# Binder mutations against an ABM domain-containing protein from Gordonia

Target sequence: MNENEIVMIATFPNIPEENVAAFTAAVAESLDAVRTEKGNLQYDWFMDDDRSRCVVLERYRDAAAVVEHVGNVAEVLPRLAQLGGGVEIDVLGTLPADLHAALESRVRAIHGLVAGK

Starting binder sequence: EEFRYGNDEAARRIYEKVKELIRIVDIEDFKRAVEELGEELEREYGEDGRFKYSKLDDLYLFKLGDLVFMLLEYDGRARAWVIQDGKLYEIR

In silico complex, binder last:
Amino acid sequence: MNENEIVMIATFPNIPEENVAAFTAAVAESLDAVRTEKGNLQYDWFMDDDRSRCVVLERYRDAAAVVEHVGNVAEVLPRLAQLGGGVEIDVLGTLPADLHAALESRVRAIHGLVAGK
Amino acid sequence: EEFRYGNDEAARRIYEKVKELIRIVDIEDFKRAVEELGEELEREYGEDGRFKYSKLDDLYLFKLGDLVFMLLEYDGRARAWVIQDGKLYEIR
């Protein structure tokens, strides 16, 4: 992982059965919204077997790519969170201070890069 | 570095209203005013999906086309930012 890269692991911890169809449709909207993000290096959605919990693995070239992503999903992300029991974000890498402040209540943990190949 | 809204009159209006909101000292008054502005803006600019007001917990989001305004209370103070062209600008 490059020093400038940022990984975000977003968790939607509780998708009630009645919300699964709407949640899945919003996932498709999210993928459409990010199609033009050249700095979005990975954007993969994972669900558990009973589709009650979703984890998203996101990798960005740098902090500017994260800012662009936040702008692009500003409409759909609140809906996903409402459908999926909130959203919890873990960050690997470094968020600039102003971006960290703007996302404060959703960021559960940040771990900086200490070594890599 | 400063946000520039050019000749977009709706963006200018929203930017100036957000600047007024973040001067509100009482946080509950701030939150109420943000919600009222969000609803007002949806009535005024929501036609054809041009504007959308959203809320993620305590984070208020105003999306006007490609612009995203973010407003919140942080450490007892009202703060706001705008995202334009992949850049984040704090509104003061």

All structures and outcomes are computational predictions, assessed at the binding interface rather than measured.

## 1. Binder positions 54, 59 and 68

After mutation of Ser54 to Lys, Leu59 to Met and Val68 to Phe, the binder is predicted to show a large loss in affinity relative to the parent sequence, here the starting design. No reliable binding mode emerges. In the parent, Ser54 meets target Pro78, Leu59 grazes target Ala102, and Val68 rests against target Gly71 and Ala74. A phenyl ring may crowd that closely fitted helix surface, although the mutations cannot be separated.

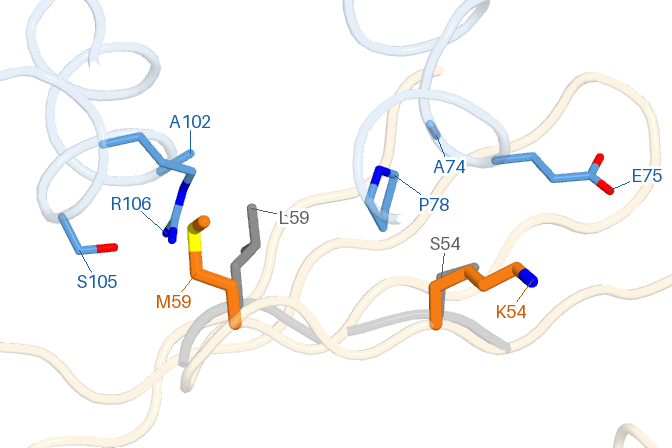
Ser54 to Lys and Leu59 to Met, overlaid on the parent pose near target Pro78 and Ala102, with old side chains gray, new ones orange and target residues blue. Each close-up shows one of several predicted models, with close polar atoms joined by dashes; the text follows the consensus of the predictions, so the two can differ.

## 2. Binder positions 56, 68 and 81

With Leu56 to Glu, Val68 to Thr and Trp81 to Tyr, the binder is expected to bind far more loosely, and its placement becomes uncertain. The parent's Leu56 lies against target Leu77, Pro78, Val87 and Arg106, while Trp81 covers target Ala101 and Ala102. Each mutation adds polarity at a largely nonpolar contact, where shedding water is probably costly.

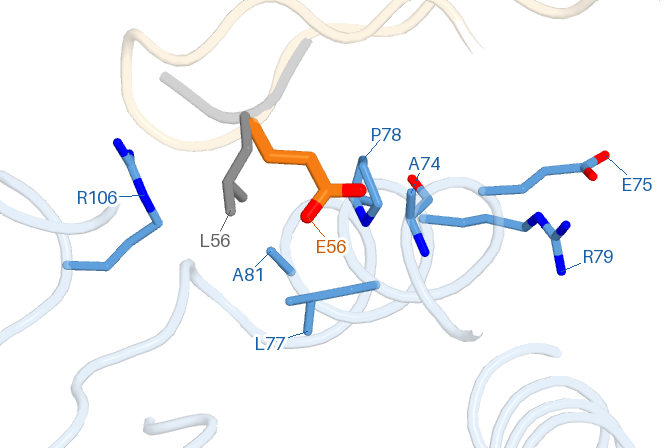
Leu56 to Glu, overlaid on the parent pose beside target Leu77, Pro78 and Arg106.

## 3. Binder positions 63 and 74

The predicted interaction between the target and the variant with Lys63 to His and Tyr74 to Ser suffers. His63 contacts target Glu68 and Gly71, where lysine made little contact, but Ser74 loses the tyrosine's contact with target Glu104. The binder shifts, gaining contacts with target Ala64, Val67 and Asp98 while giving up others with target Glu75, Pro78 and Val87. The gains apparently do not offset the losses.

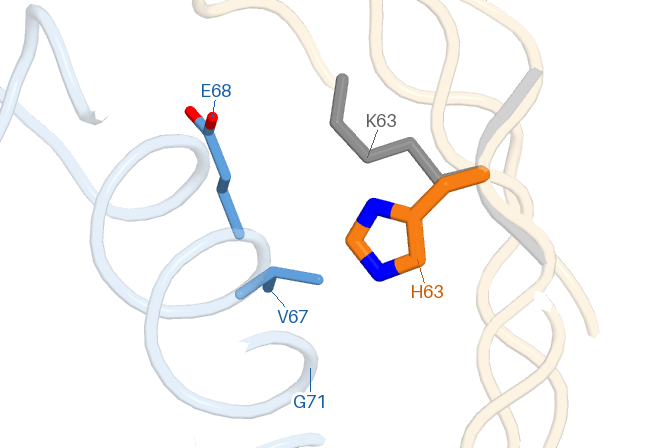
Lys63 to His near target Val67, Glu68 and Gly71, with the parent overlaid on the new pose.

## 4. Binder positions 54, 55 and 59

After Ser54 to Phe, Lys55 to Arg and Leu59 to Gln, the binder is expected to show a gain in affinity over the parent sequence. On strand 1, Phe54 spans target Glu75 and Pro78, whereas serine reached only the proline, and Arg55 stays peripheral. On strand 2, Gln59 replaces a marginal contact with hydrogen bonds to target Arg106 and the backbone of target Ala102. Binder Lys52 also gains a salt bridge to target Glu75.

Broader packing and better polar pairing plausibly outweigh the loss of binder Asp57's salt bridge to target Arg106 and of leucine contacts with target Pro78 and Val87. This variant becomes the parent sequence.

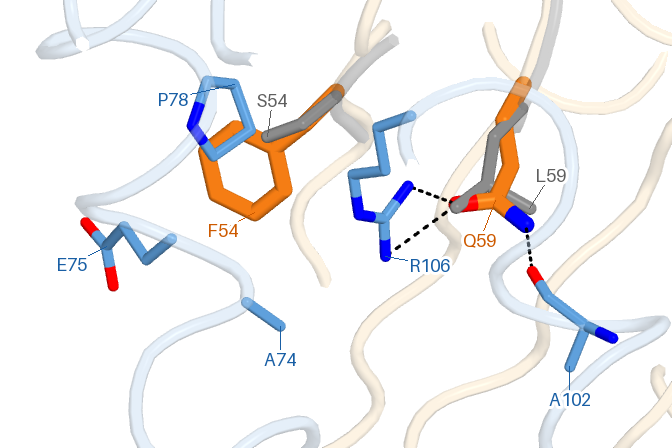
Ser54 to Phe and Leu59 to Gln with target Glu75, Pro78, Ala102 and Arg106.

## 5. Binder positions 56, 88 and 90

With Leu56 to Ile, Leu88 to Tyr and Glu90 to Arg, the binder is predicted to bind much more loosely. It cannot be placed with confidence. Arg90 could in principle relieve the parent's repulsion between Glu90 and target Asp98. However, isoleucine branches closer to the backbone than Leu56, and tyrosine may be too bulky for the site Leu88 occupies against target Val67, Asp98 and Leu99.

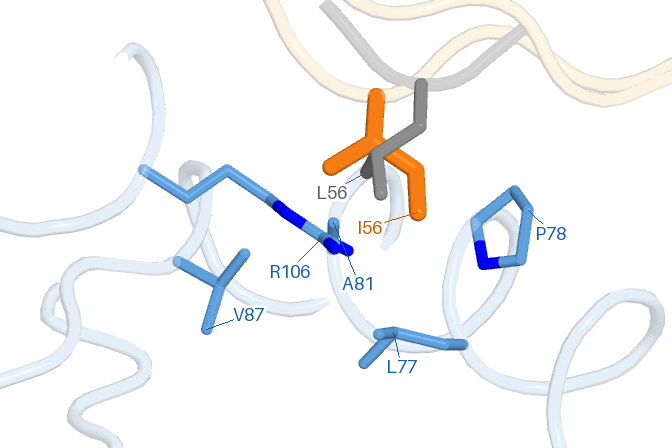
Leu56 to Ile beside target Leu77, Pro78 and Arg106.

## 6. Binder positions 72 and 87

The modelled interaction of the variant with Leu72 to Ala and Lys87 to Pro suffers severely. No dependable arrangement of the complex is found. Alanine removes most of a side chain that met target Ala102. Lys87 only brushed target Val67, but proline lacks a backbone amide hydrogen and could distort strand 5 beside binder Leu88.

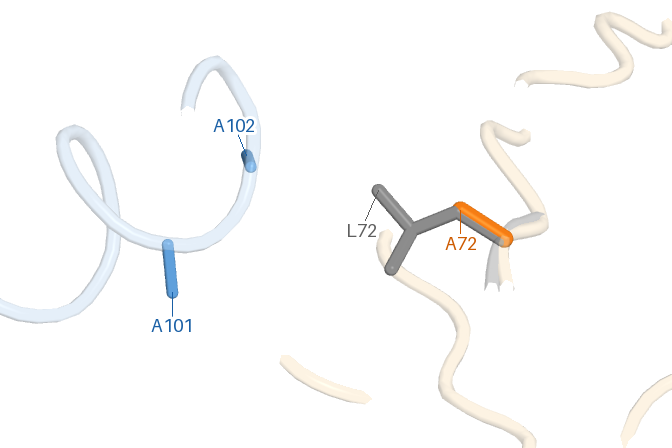
Leu72 to Ala, overlaid on the parent pose near target Ala101 and Ala102.

## 7. Binder positions 52 and 79

After Lys52 to Arg and Arg79 to Lys, the binder is predicted to show approximate parity in affinity with the parent sequence, which is retained. Arg52 preserves the salt bridge to target Glu75, and Lys79 gives up only a faint contact with target Ala101. Either positive side chain appears adequate at position 52.

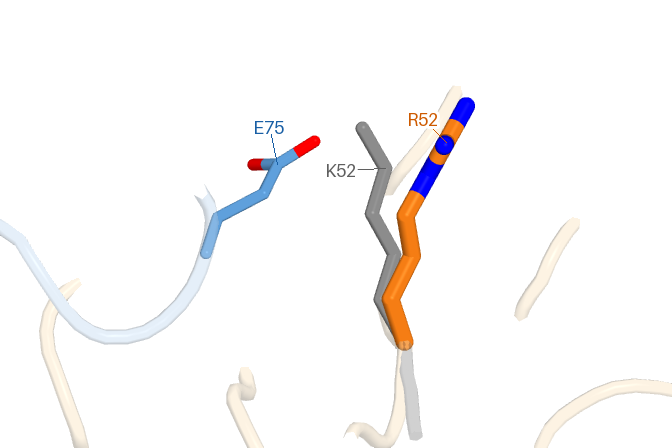
Lys52 to Arg beside target Glu75.

## 8. Binder positions 81 and 86

With Trp81 to Met and Gly86 to Ala, the binder is predicted to bind more tightly. On strand 4, Met81 keeps target Ala102 and exchanges target Ala101 for Asp98. In the following loop, Ala86 rests against target Glu68, which glycine only skimmed, while binder Leu72 loses contact with target Ala102. The slimmer methionine, the added methyl group or both may improve the fit. This variant becomes the parent sequence.

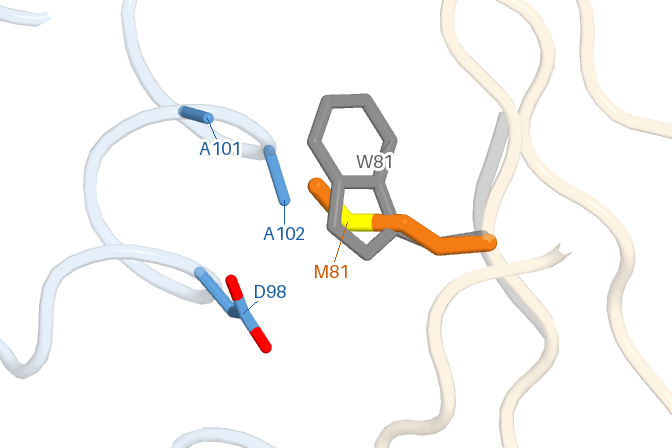
Trp81 to Met with target Asp98, Ala101 and Ala102.

## 9. Binder positions 24 and 81

The computed interaction between the target and the variant with Ile24 to Glu and Met81 to Phe benefits. Phe81 retains target Asp98 and Ala102 and recovers target Ala101, and binder Leu72 returns to target Ala102. A flat ring smaller than tryptophan may suit this alanine-lined surface. Position 24, on helix 1, has no persistent target contact before or after, though an indirect contribution remains possible. Both mutations enter the parent sequence.

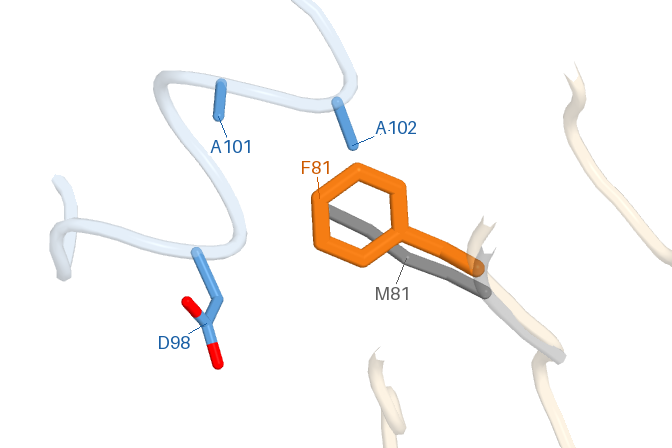
Met81 to Phe with target Asp98, Ala101 and Ala102.

## 10. Binder positions 9 and 61

After Glu9 to Pro and Leu61 to Ile, the binder is expected to roughly match the affinity of the parent sequence, which is kept. Position 9 makes no lasting target contact. Ile61 only grazes target Ala74 and Pro78, whereas leucine sat against the alanine, suggesting that slightly looser packing is tolerated here.

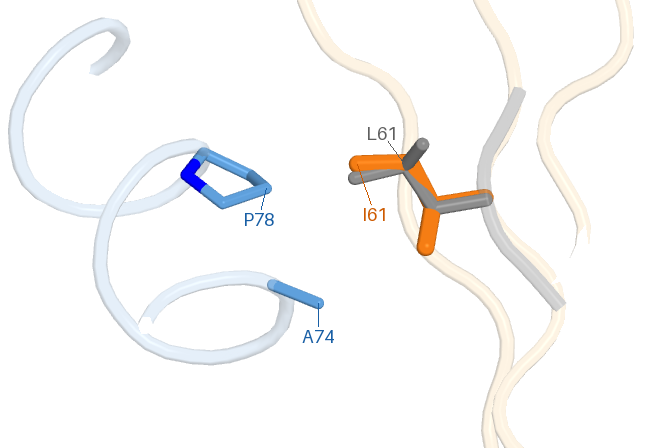
Leu61 to Ile near target Ala74 and Pro78.

## 11. Binder positions 55 and 90

With Arg55 to Glu and Glu90 to Pro, the binder is predicted to bind much as before. Position 55 remains at the fringe of target Pro78 despite the charge reversal. Pro90 removes the negative charge near target Asp98, but binder Leu72 loses target Ala102. These effects may be small or may cancel, and neither mutation is carried forward.

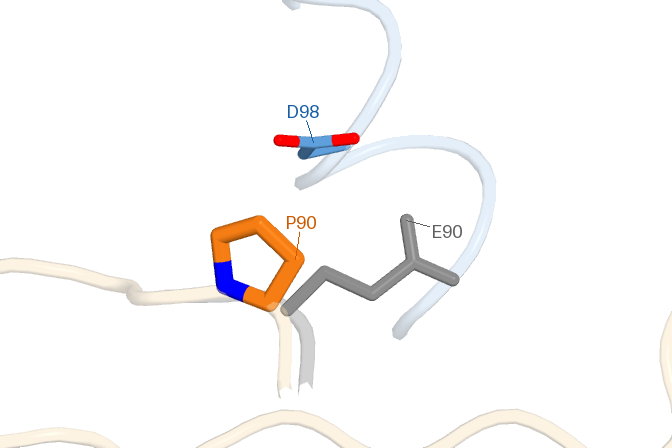
Glu90 to Pro near target Asp98.

## 12. Binder positions 63 and 74

The predicted interaction of the variant with Lys63 to Asn and Tyr74 to Gly suffers greatly. Neither new residue holds a target contact. Lys63 was only lightly engaged with target Glu75, whereas Tyr74 lay against target Ala101 and Glu104. The binder shifts, and its Leu56 leaves target Pro78. As in variant 3, removing the ring may release an anchor, although position 63 changes in both.

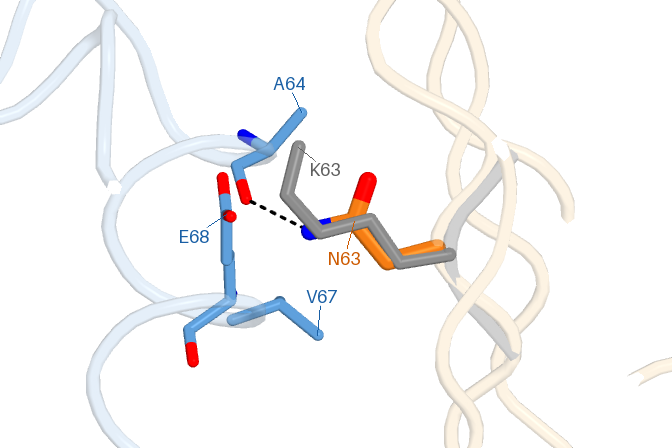
Lys63 to Asn near target Ala64, Val67 and Glu68, with the parent overlaid on the new pose.

## 13. Binder positions 68, 72 and 74

After Val68 to Ala, Leu72 to Lys and Tyr74 to Ile, the binder is predicted to show a large loss in affinity. Its position on the target is unresolved. All these mutations lie on strand 3. Alanine offers less surface to target Gly71 and Ala74, lysine brings charge toward target Ala102, and isoleucine lacks the tyrosine's reach. Any of them could weaken this side of the sheet.

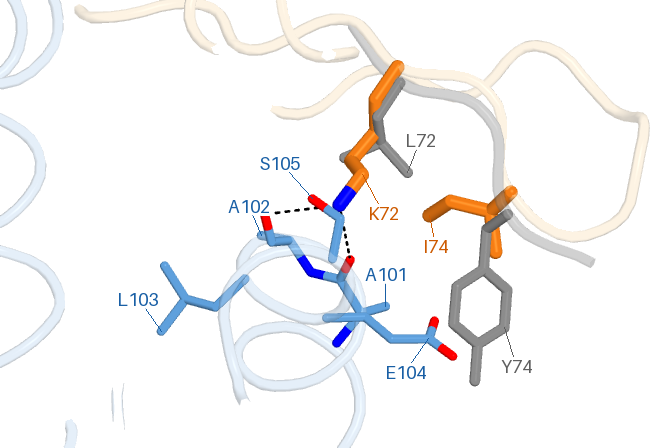
Leu72 to Lys and Tyr74 to Ile near target Ala101, Ala102 and Glu104.

## 14. Binder positions 56 and 61

With Leu56 to Val and Leu61 to Phe, the binder is expected to bind far more loosely. The shorter Val56 keeps target Leu77 and Pro78 but no longer reaches target Arg106. Phe61 meets target Ala74 as leucine did, adding bulk without a new partner. These modest contact changes do not fully explain so large a decline.

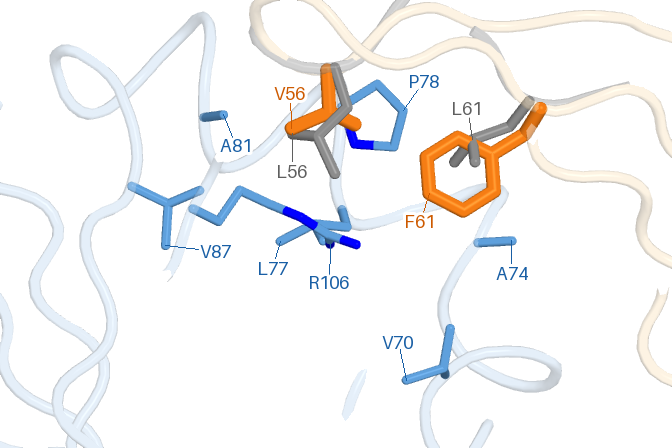
Leu56 to Val and Leu61 to Phe with target Ala74, Leu77, Pro78 and Arg106.

## 15. Binder positions 70, 74 and 88

The modelled interaction of the variant with Met70 to His, Tyr74 to Leu and Leu88 to Gln suffers heavily. No credible binding mode remains. The parent's Met70 lies against target Val70 and Ala102, and Leu88 against target Val67, Asp98 and Leu99. Polar replacements probably suit these mostly hydrophobic sites poorly, and the ring at position 74 is lost as well.

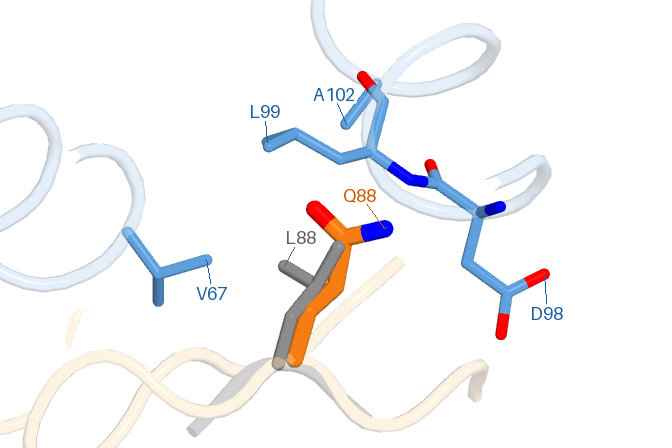
Leu88 to Gln, overlaid on the parent pose beside target Val67, Asp98 and Leu99.

## 16. Binder positions 54 and 81

After Phe54 to Glu and Phe81 to Val, the binder is expected to show a large loss in affinity. The predicted placement is unreliable. Glu54 would put a negative charge beside target Glu75, and valine may be too short to span target Asp98, Ala101 and Ala102 as Phe81 does.

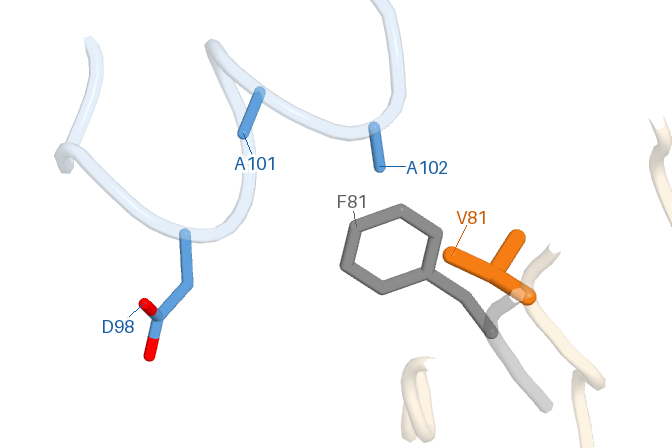
Phe81 to Val near target Asp98, Ala101 and Ala102.

## Final design and target preferences

Variant 9 is the best overall, with a confidently modelled interface and predicted binding far stronger than at the start. It carries Ile24 to Glu, Ser54 to Phe, Lys55 to Arg, Leu59 to Gln, Trp81 to Phe and Gly86 to Ala.

Final binder sequence: EEFRYGNDEAARRIYEKVKELIREVDIEDFKRAVEELGEELEREYGEDGRFKYFRLDDQYLFKLGDLVFMLLEYDGRARAFVIQDAKLYEIR

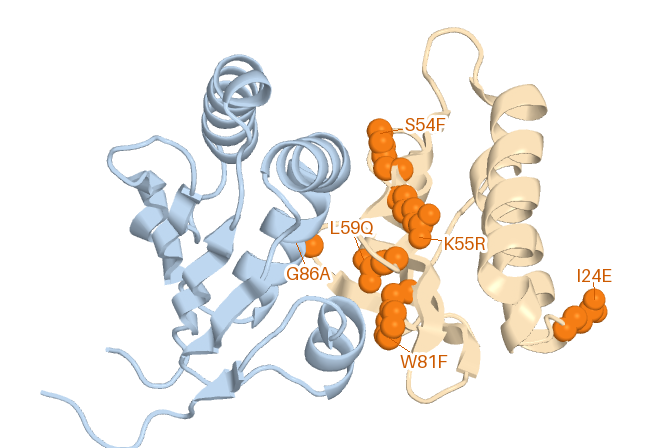
The final complex, with the target pale blue, the binder pale orange and side chains that differ from the start as orange spheres.

The predictions favor a largely hydrophobic binder sheet laid across the target's helices, though individual preferences are inferred from combined mutations. Binder Phe54 and Leu56 cover target Pro78, Val68 fits against target Gly71 and Ala74, and Ile83 and Leu88 meet target Val67. Binder Met70, Leu72, Tyr74 and Phe81 surround target Ala101 and Ala102, with Ala86 adding a small contact at target Glu68. The favored polar partners are Lys or Arg at binder position 52 for target Glu75, and Gln59 for target Arg106 and the Ala102 backbone.

Binder positions 9, 55, 79 and 90 appear tolerant, and position 61 accepts Leu or Ile. The predictions argue against replacing binder Leu56, Val68, Tyr74 or Leu88, even with other hydrophobic residues, and against charge at binder positions 54 and 72, added polarity in the packed surface, or proline at binder position 87.